Researcher: The target is a phage replisome organiser N-terminal domain-containing protein: MSDNRKYYYLKLKESYFDDDAIVLLESMQDGMLYSNILLKLYLKSLKYGGTLQLDENIPYTAQMIATITRQQVGTVERALQIFMKLGLVEPLDNGALYMSNIELFIGQSSTEGERKRRARMKISEHG

The starting minibinder has 64 residues: SELEELRRRIAREIEEARRKGRPVTFRLLGFRARVVPSKKGSAKDPDIILVPDDDEEEEEEEEQ

Structure prediction before any mutation:
């Protein structure tokens, strides 16, 4: 009943764990920590389709990411450099960071899936 | 290694969910993970649903 709030969660595809970039990330020193940060970034990016931003006008900085992931900013800065080197994150022209492989690793959210289902039903019902 | 054990754990949880035909829950990389099995006879991969462990609940703030 009160569960109709906006609620972001990840639908992670099983193939995520077999991707070469993910395997390399997990094998690094502190790889489990960096993997946790990566997944939190995917989660935070869902609202804007993969773009890491507070709103349409304010890209997340490393400090903002550190705050929302509850990590030290130095750790986040290292993580972001690693992610960029591995091709997991890329900067956009507006300065925001984009989760490069979001469509390959992350399935639809429950909210997004519900919208697609309604659209398909509407088309089939009264074409 | 830690990595190999992680992967074996994930594979085992996926198999258990498929065998039982019901979701199973475990902890993964600092998240609560729930594996939802695919429909019987489906070729689709199972969903692994991750909810952050340390996020504060929006629902609890609303109840204040």
């Amino acid at each position: 009943m009160s569960d109709n709030r906006k609620y972001y969660y990840l639908k992670l595809k099983e193939s995520y764990f077999d991707d070469d970039a993910i395997v390399l990330l997990e094998s690094m020193q502190d790889g489990m920590l960096y993997s946790n940060i990566l997944l939190k970034l995917y989660l935070k990016s869902l609202k804007y389709g993969g773009t890491l931003q507070l709103d349409e006008n304010i890209p997340y900085t490393a400090q903002m990411i550190a705050t929302i992931t509850r990590q030290q900013v130095g750790t986040v800065e290292r993580a972001l450099q690693i992610f960029m080197k591995l091709g997991l994150v890329e900067p956009l022209d507006n300065g925001a960071l984009y989760m490069s492989n979001i469509e390959l690793f992350i399935g639809q959210s429950s909210t997004e899936g519900e919208r697609k289902r309604r659209a398909r039903m509407k088309i089939s019902e009264h074409g | 290694s830690e990595l190999e054990e992680l992967r074996r754990r994930i594979a085992r949880e996926i198999e258990e969910a498929r065998r039982k035909g019901r979701p199973v829950t475990f902890r993964l990389l600092g998240f609560r993970a729930r594996v939802v099995p695919s429909k019987k006879g489906s070729a689709k991969d199972p969903d692994i649903i991750l909810v952050p462990d340390d996020d504060e609940e929006e629902e609890e703030e609303e109840e204040q």

Where does it sit?

Modeller: Its first helix lies against target Phe17, Glu26 and Met32, and its third strand pairs with target Leu10 and Leu12. All structures and outcomes here come from computation, not measurement.

Researcher: The first mutant is V51S+D55A. Binder Val51 grazes target Tyr9, and binder Asp55 grazes target Arg70.

Modeller: Predicted binding is about the same, so the parent, our best design so far, stays. Ser51 still brushes that tyrosine and Ala55 has no steady partner; both original contacts seem dispensable.

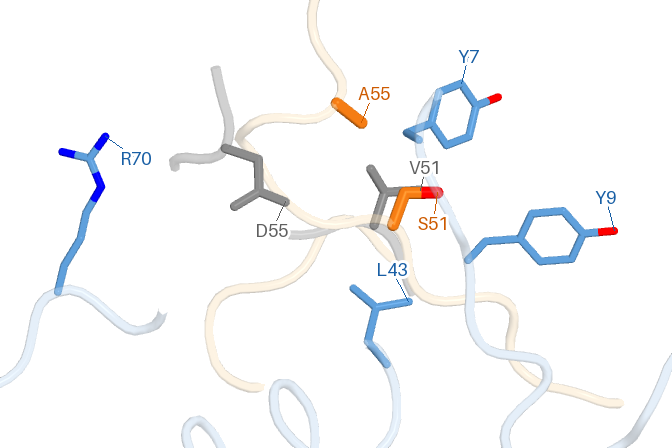
V51S+D55A near target Tyr9 and Arg70, with old side chains gray, new ones orange and target residues blue. Each close-up shows one of several predicted models, with close polar atoms joined by dashes; the description keeps to bonds found in a majority of the models.

Researcher: What about L3Y+G30H+F31E? The old residues respectively touch target Glu26, skim Asn36, and rest on Leu39 and Lys40.

Modeller: It is predicted to bind worse, with no reliable placement. A charged glutamate may suit the target's leucine poorly, though the other mutations could contribute.

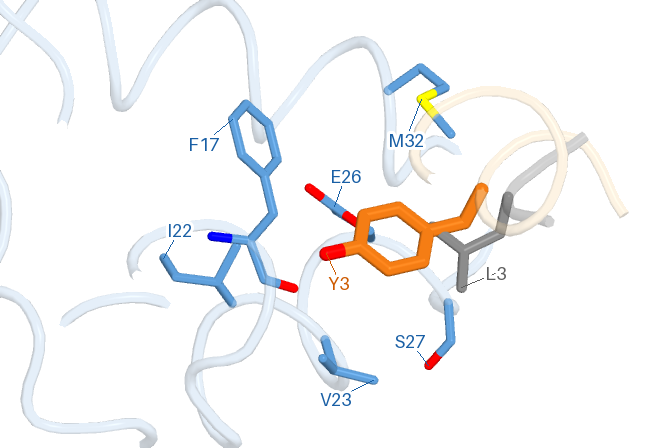
L3Y overlaid on the parent's pose, near target Val23 and Glu26.

Researcher: Take L3D+R7I+L50Q. Binder Leu3 meets target Glu26. Binder Arg7 forms salt bridges with target Asp18 and Glu26 and hydrogen-bonds to Phe17's backbone. Binder Leu50 contacts target Leu10, Leu12 and Leu39.

Modeller: A large predicted loss, and the pose is uncertain. Plausibly, removing a positive charge and adding a negative one offends the acidic patch, while glutamine fits badly among leucines.

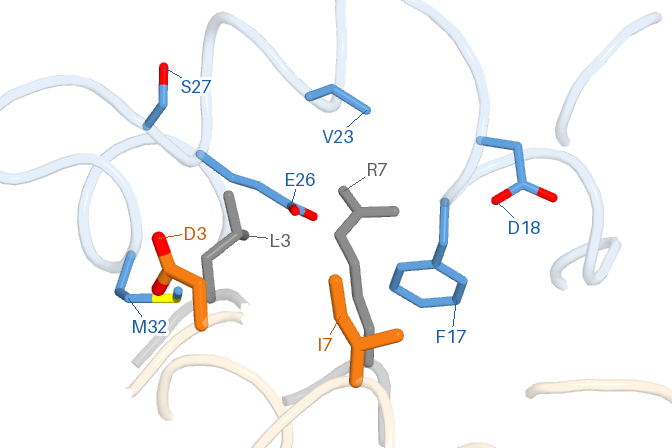
R7I+L3D overlaid on the parent's pose, near target Phe17, Asp18 and Glu26.

Researcher: E2K+E59F replaces glutamates that only graze target Met32 and Arg5, respectively.

Modeller: This comes out behind in the prediction, without a dependable pose. Such faint contacts don't explain the loss.

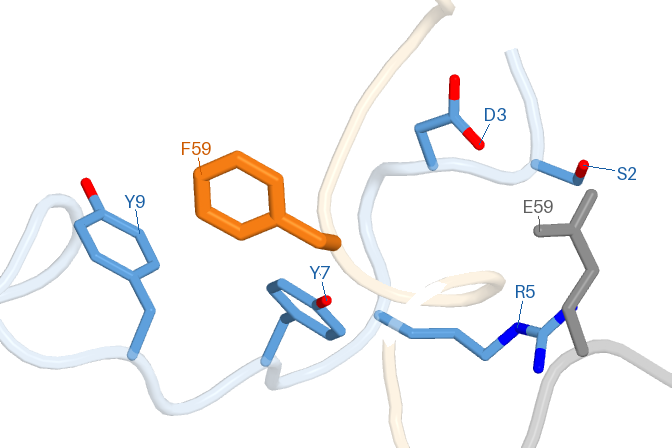
E59F overlaid on the parent's pose, near target Arg5 and Tyr7.

Researcher: And L6I+I48R? Binder Leu6 leans on target Met32, and binder Ile48 pairs backbones with target Leu12.

Modeller: It is predicted to impair binding sharply, and no clear arrangement emerges. Arginine keeps the backbone groups, so side-chain fit at either position may be responsible.

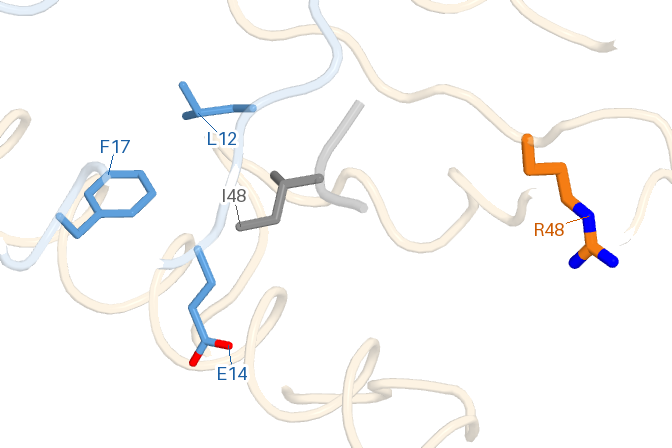
I48R overlaid on the parent's pose, near target Leu12 and Phe17.

Researcher: I14K+D47E+I48Y changes that strand position too. Binder Ile14 touches target Glu14, while binder Asp47 skims target Lys11 and Leu12.

Modeller: A predicted loss, with the docking unresolved. Lysine near glutamate looks attractive, but perhaps the larger side chains crowd the strand pairing.

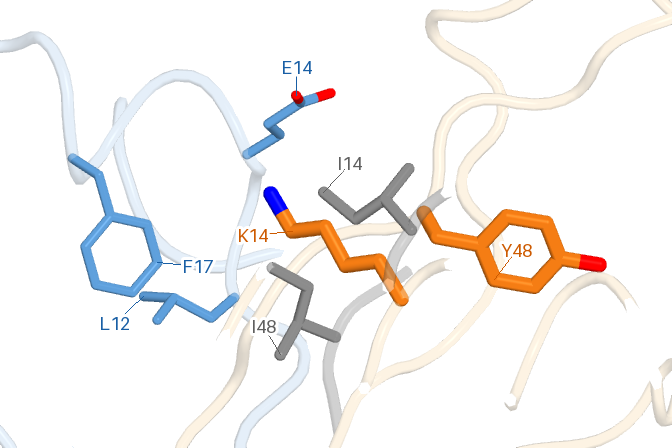
I48Y+I14K overlaid on the parent's pose, near target Glu14 and Phe17.

Researcher: How does I14P+L29I fare? Besides binder Ile14, it replaces Leu29, which nestles against target Met32, Ser35 and Leu39 and hydrogen-bonds through its backbone to Asn36.

Modeller: It is predicted to bind much worse and lacks a trustworthy pose. Proline probably disrupts the first helix, and isoleucine's earlier branching could distort the loop.

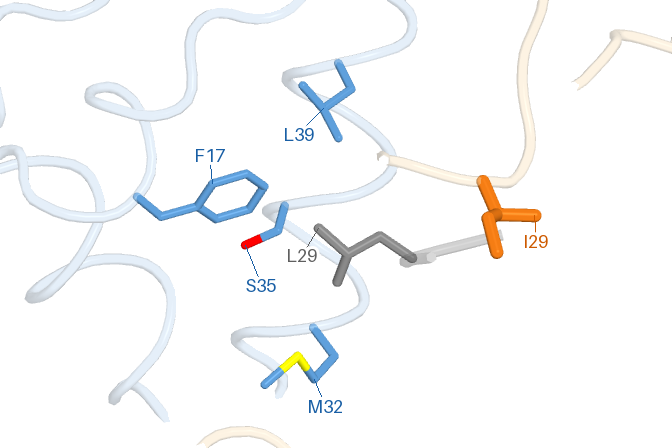
L29I overlaid on the parent's pose, near target Met32, Ser35 and Leu39.

Researcher: In D47S+E56S+E59D, the old residues lightly touch target Lys11 and Leu12, Arg70, and Arg5, respectively.

Modeller: The prediction hardly moves, and the parent stays. Binder Ser47 settles against target Lys11, while the other two have no lasting contacts. These positions appear tolerant here.

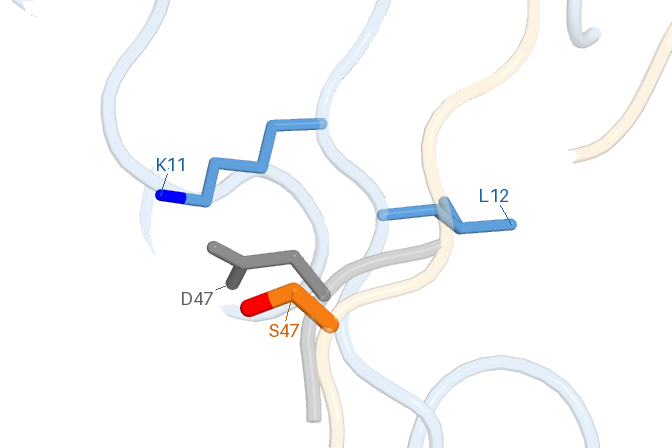
D47S beside target Lys11 and Leu12.

Researcher: Consider L3Q+L50I. Binder Leu3 lies on target Glu26, and binder Leu50 sits among the target's leucines, pairing backbones with Leu10.

Modeller: It is predicted to improve binding and becomes the parent. Binder Gln3 still touches target Glu26 and adds a hydrogen bond to Val23's backbone. Binder Ile50 keeps the pairing and its packing against target Leu10 and Leu12, but gives up Leu39. The new bond and isoleucine's preference for strands could each help.

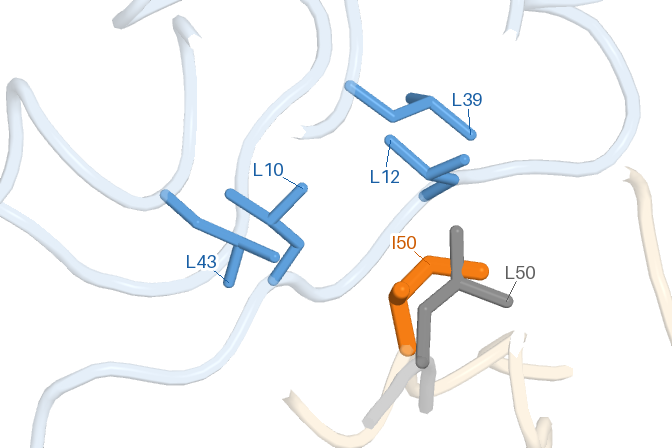
L50I among target Leu10, Leu12 and Leu39.

Researcher: What of L29Q+F31Q? Binder Leu29 now contacts target Ser35, Asn36 and Leu39, and binder Phe31 covers target Asn36, Leu39, Lys40 and Leu43.

Modeller: It falls far behind in the prediction, with no convincing pose. Polar amides are probably poor cover for those leucines.

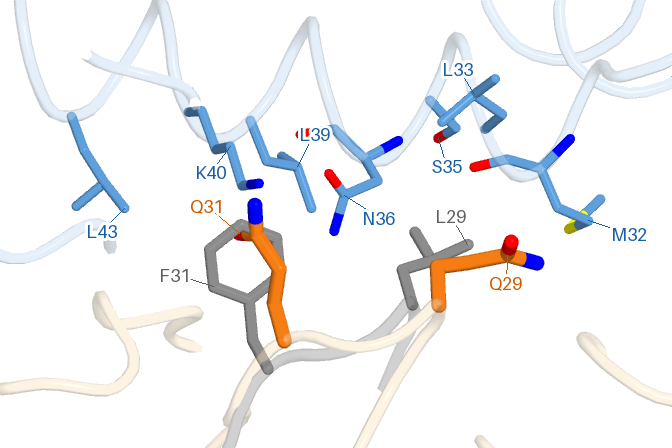
L29Q+F31Q overlaid on the parent's pose, near target Asn36, Leu39 and Leu43.

Researcher: Then D45E+D53L+D55A. Binder Asp45 just reaches target Lys13; the other two aspartates have no steady partners.

Modeller: A large predicted gain makes this the parent. Binder Glu45 lies against target Lys13 and hydrogen-bonds to Ser15 and the backbones of Glu14 and Ser15, despite Glu14's like charge. Its extra methylene probably supplies the reach. Binder Leu53 brushes target Lys40, binder Ala55 meets target Tyr7, and binder Arg22 and Pro23 pick up target Ser124 and Met121. No single mutation can take the credit.

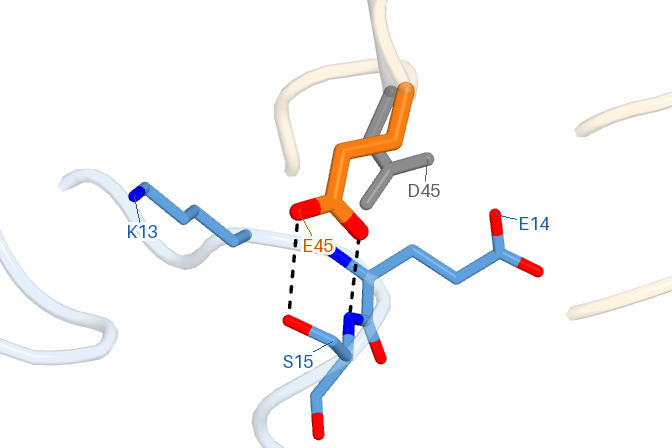
D45E beside target Lys13, Glu14 and Ser15, with the old binder overlaid on the new pose.

Researcher: What happens with Q3M+E45D? Binder Gln3 now touches target Glu26 and Ser27, and binder Glu45 holds those hydrogen bonds.

Modeller: Predicted binding is much worse. Binder Met3 contacts target Glu26 and Met32. Binder Asp45 loses the bonds yet stays near target Glu14's negative charge, and contacts with target Met121 and Ser124 are lost. That supports the reach explanation, though methionine may share the blame.

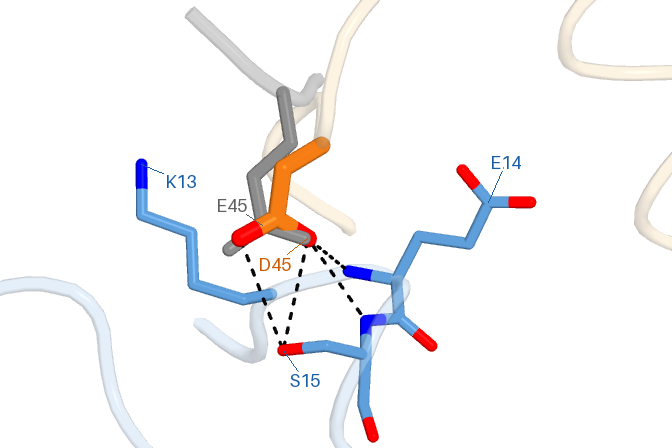
E45D beside target Lys13, Glu14 and Ser15.

Researcher: And V24Y+I48F+I50D? Binder Val24 skims target Met121. Binder Ile48 and Ile50 pair with the target strand, their side chains touching target Phe17 and Leu10/Leu12, respectively.

Modeller: A heavy predicted loss, leaving the placement in doubt. Burying aspartate against leucines is probably costly, and the aromatics may add crowding.

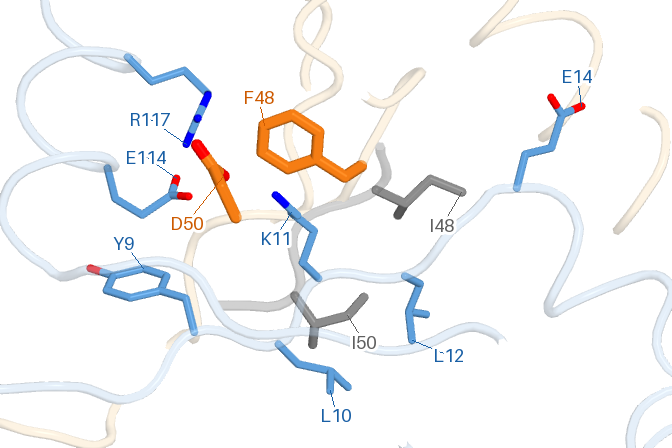
I50D+I48F overlaid on the parent's pose, near target Leu10 and Leu12.

Researcher: R34L+E45S replaces the hydrogen-bonding glutamate and binder Arg34, which forms a salt bridge with target Glu114 and lies against Arg118 and Met121.

Modeller: This is predicted to impair binding. Binder Leu34 has no stable contact, and binder Ser45 only grazes target Glu14. Both relieve like-charge proximity, but apparently the lost interactions matter more.

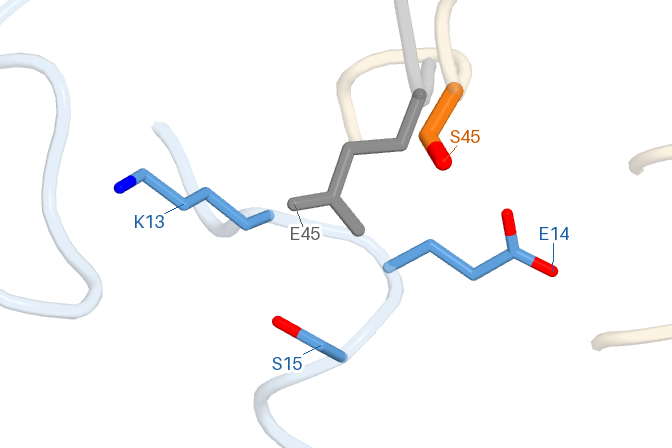
E45S beside target Lys13, Glu14 and Ser15.

Researcher: How about F31I+P46L? Binder Phe31 spans target Asn36, Leu39, Lys40 and Leu43; binder Pro46 rests on target Glu14.

Modeller: It is predicted to bind far worse. Binder Ile31 retains only target Leu39, although binder Leu46 gains a backbone hydrogen bond with target Glu14. Hydrophobicity without the ring's breadth may be insufficient, and losing proline may loosen the loop.

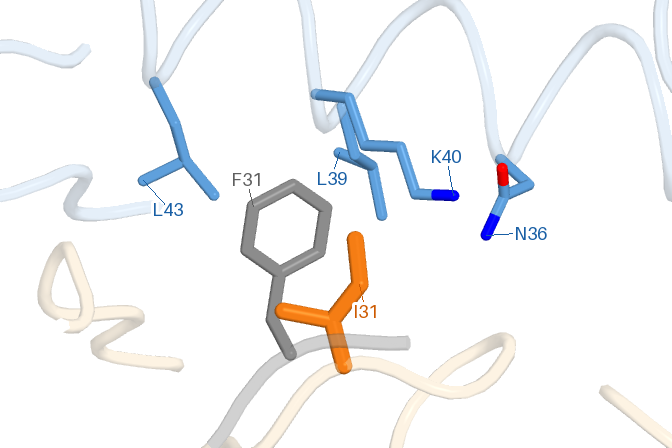
F31I near target Leu39 and Leu43, with the old binder overlaid on the new pose.

Researcher: I10A+F31Y+R34L alters that ring, the arginine bridging to target Glu114, and binder Ile10, which touches target Phe17.

Modeller: The predicted loss is large, and the binder shifts. Its Ala10 loses contact, Tyr31 keeps only target Leu43, and Leu34 merely brushes target Ile123. Weakening three anchors together probably lets it slide.

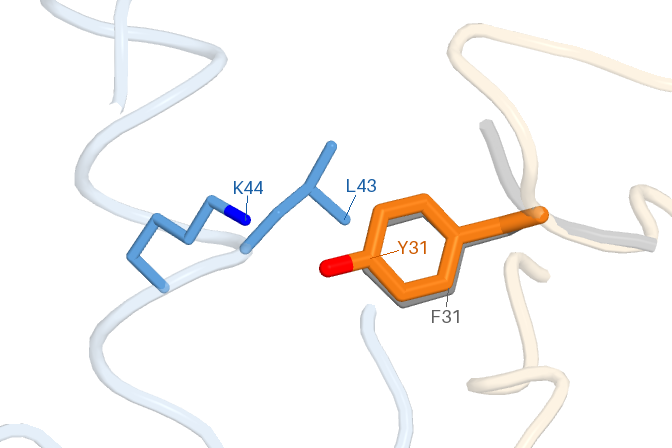
F31Y near target Leu43 and Lys44, with the old binder overlaid on the new pose.

Researcher: Which design is best overall?

Modeller: The one carrying L3Q+D45E+L50I+D53L+D55A: SEQEELRRRIAREIEEARRKGRPVTFRLLGFRARVVPSKKGSAKEPDIIIVPLDAEEEEEEEEQ

It has a confidently modelled interface and is predicted to bind far better than the start.

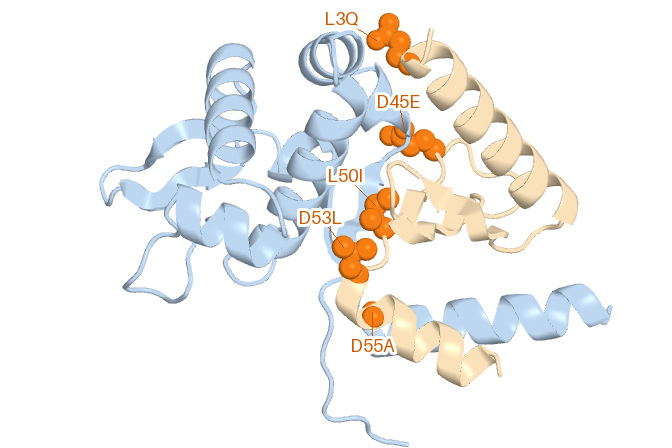
The final complex, target pale blue and binder pale orange, with changed side chains as orange spheres.

Researcher: So what does this target want?

Modeller: The predictions favor a binder strand paired with target Leu10 and Leu12, with isoleucines at binder positions 48 and 50. They favor binder Leu29 and Phe31 over the helix bearing target Leu39, binder Leu6 on target Met32, and binder Ile10 on target Phe17.

Around this core, they favor binder Gln3 and Arg7 near target Glu26, binder Arg34 opposite target Glu114, and binder Glu45 reaching target Ser15. The final model also sets the binder's acidic tail against target Arg5, Arg115 and Arg118.

They argue against charged or polar replacements in the core, any tested substitute for binder Phe31, proline within the first helix, and shorter side chains at binder position 45. Because every mutant combines mutations, these individual preferences remain inferences.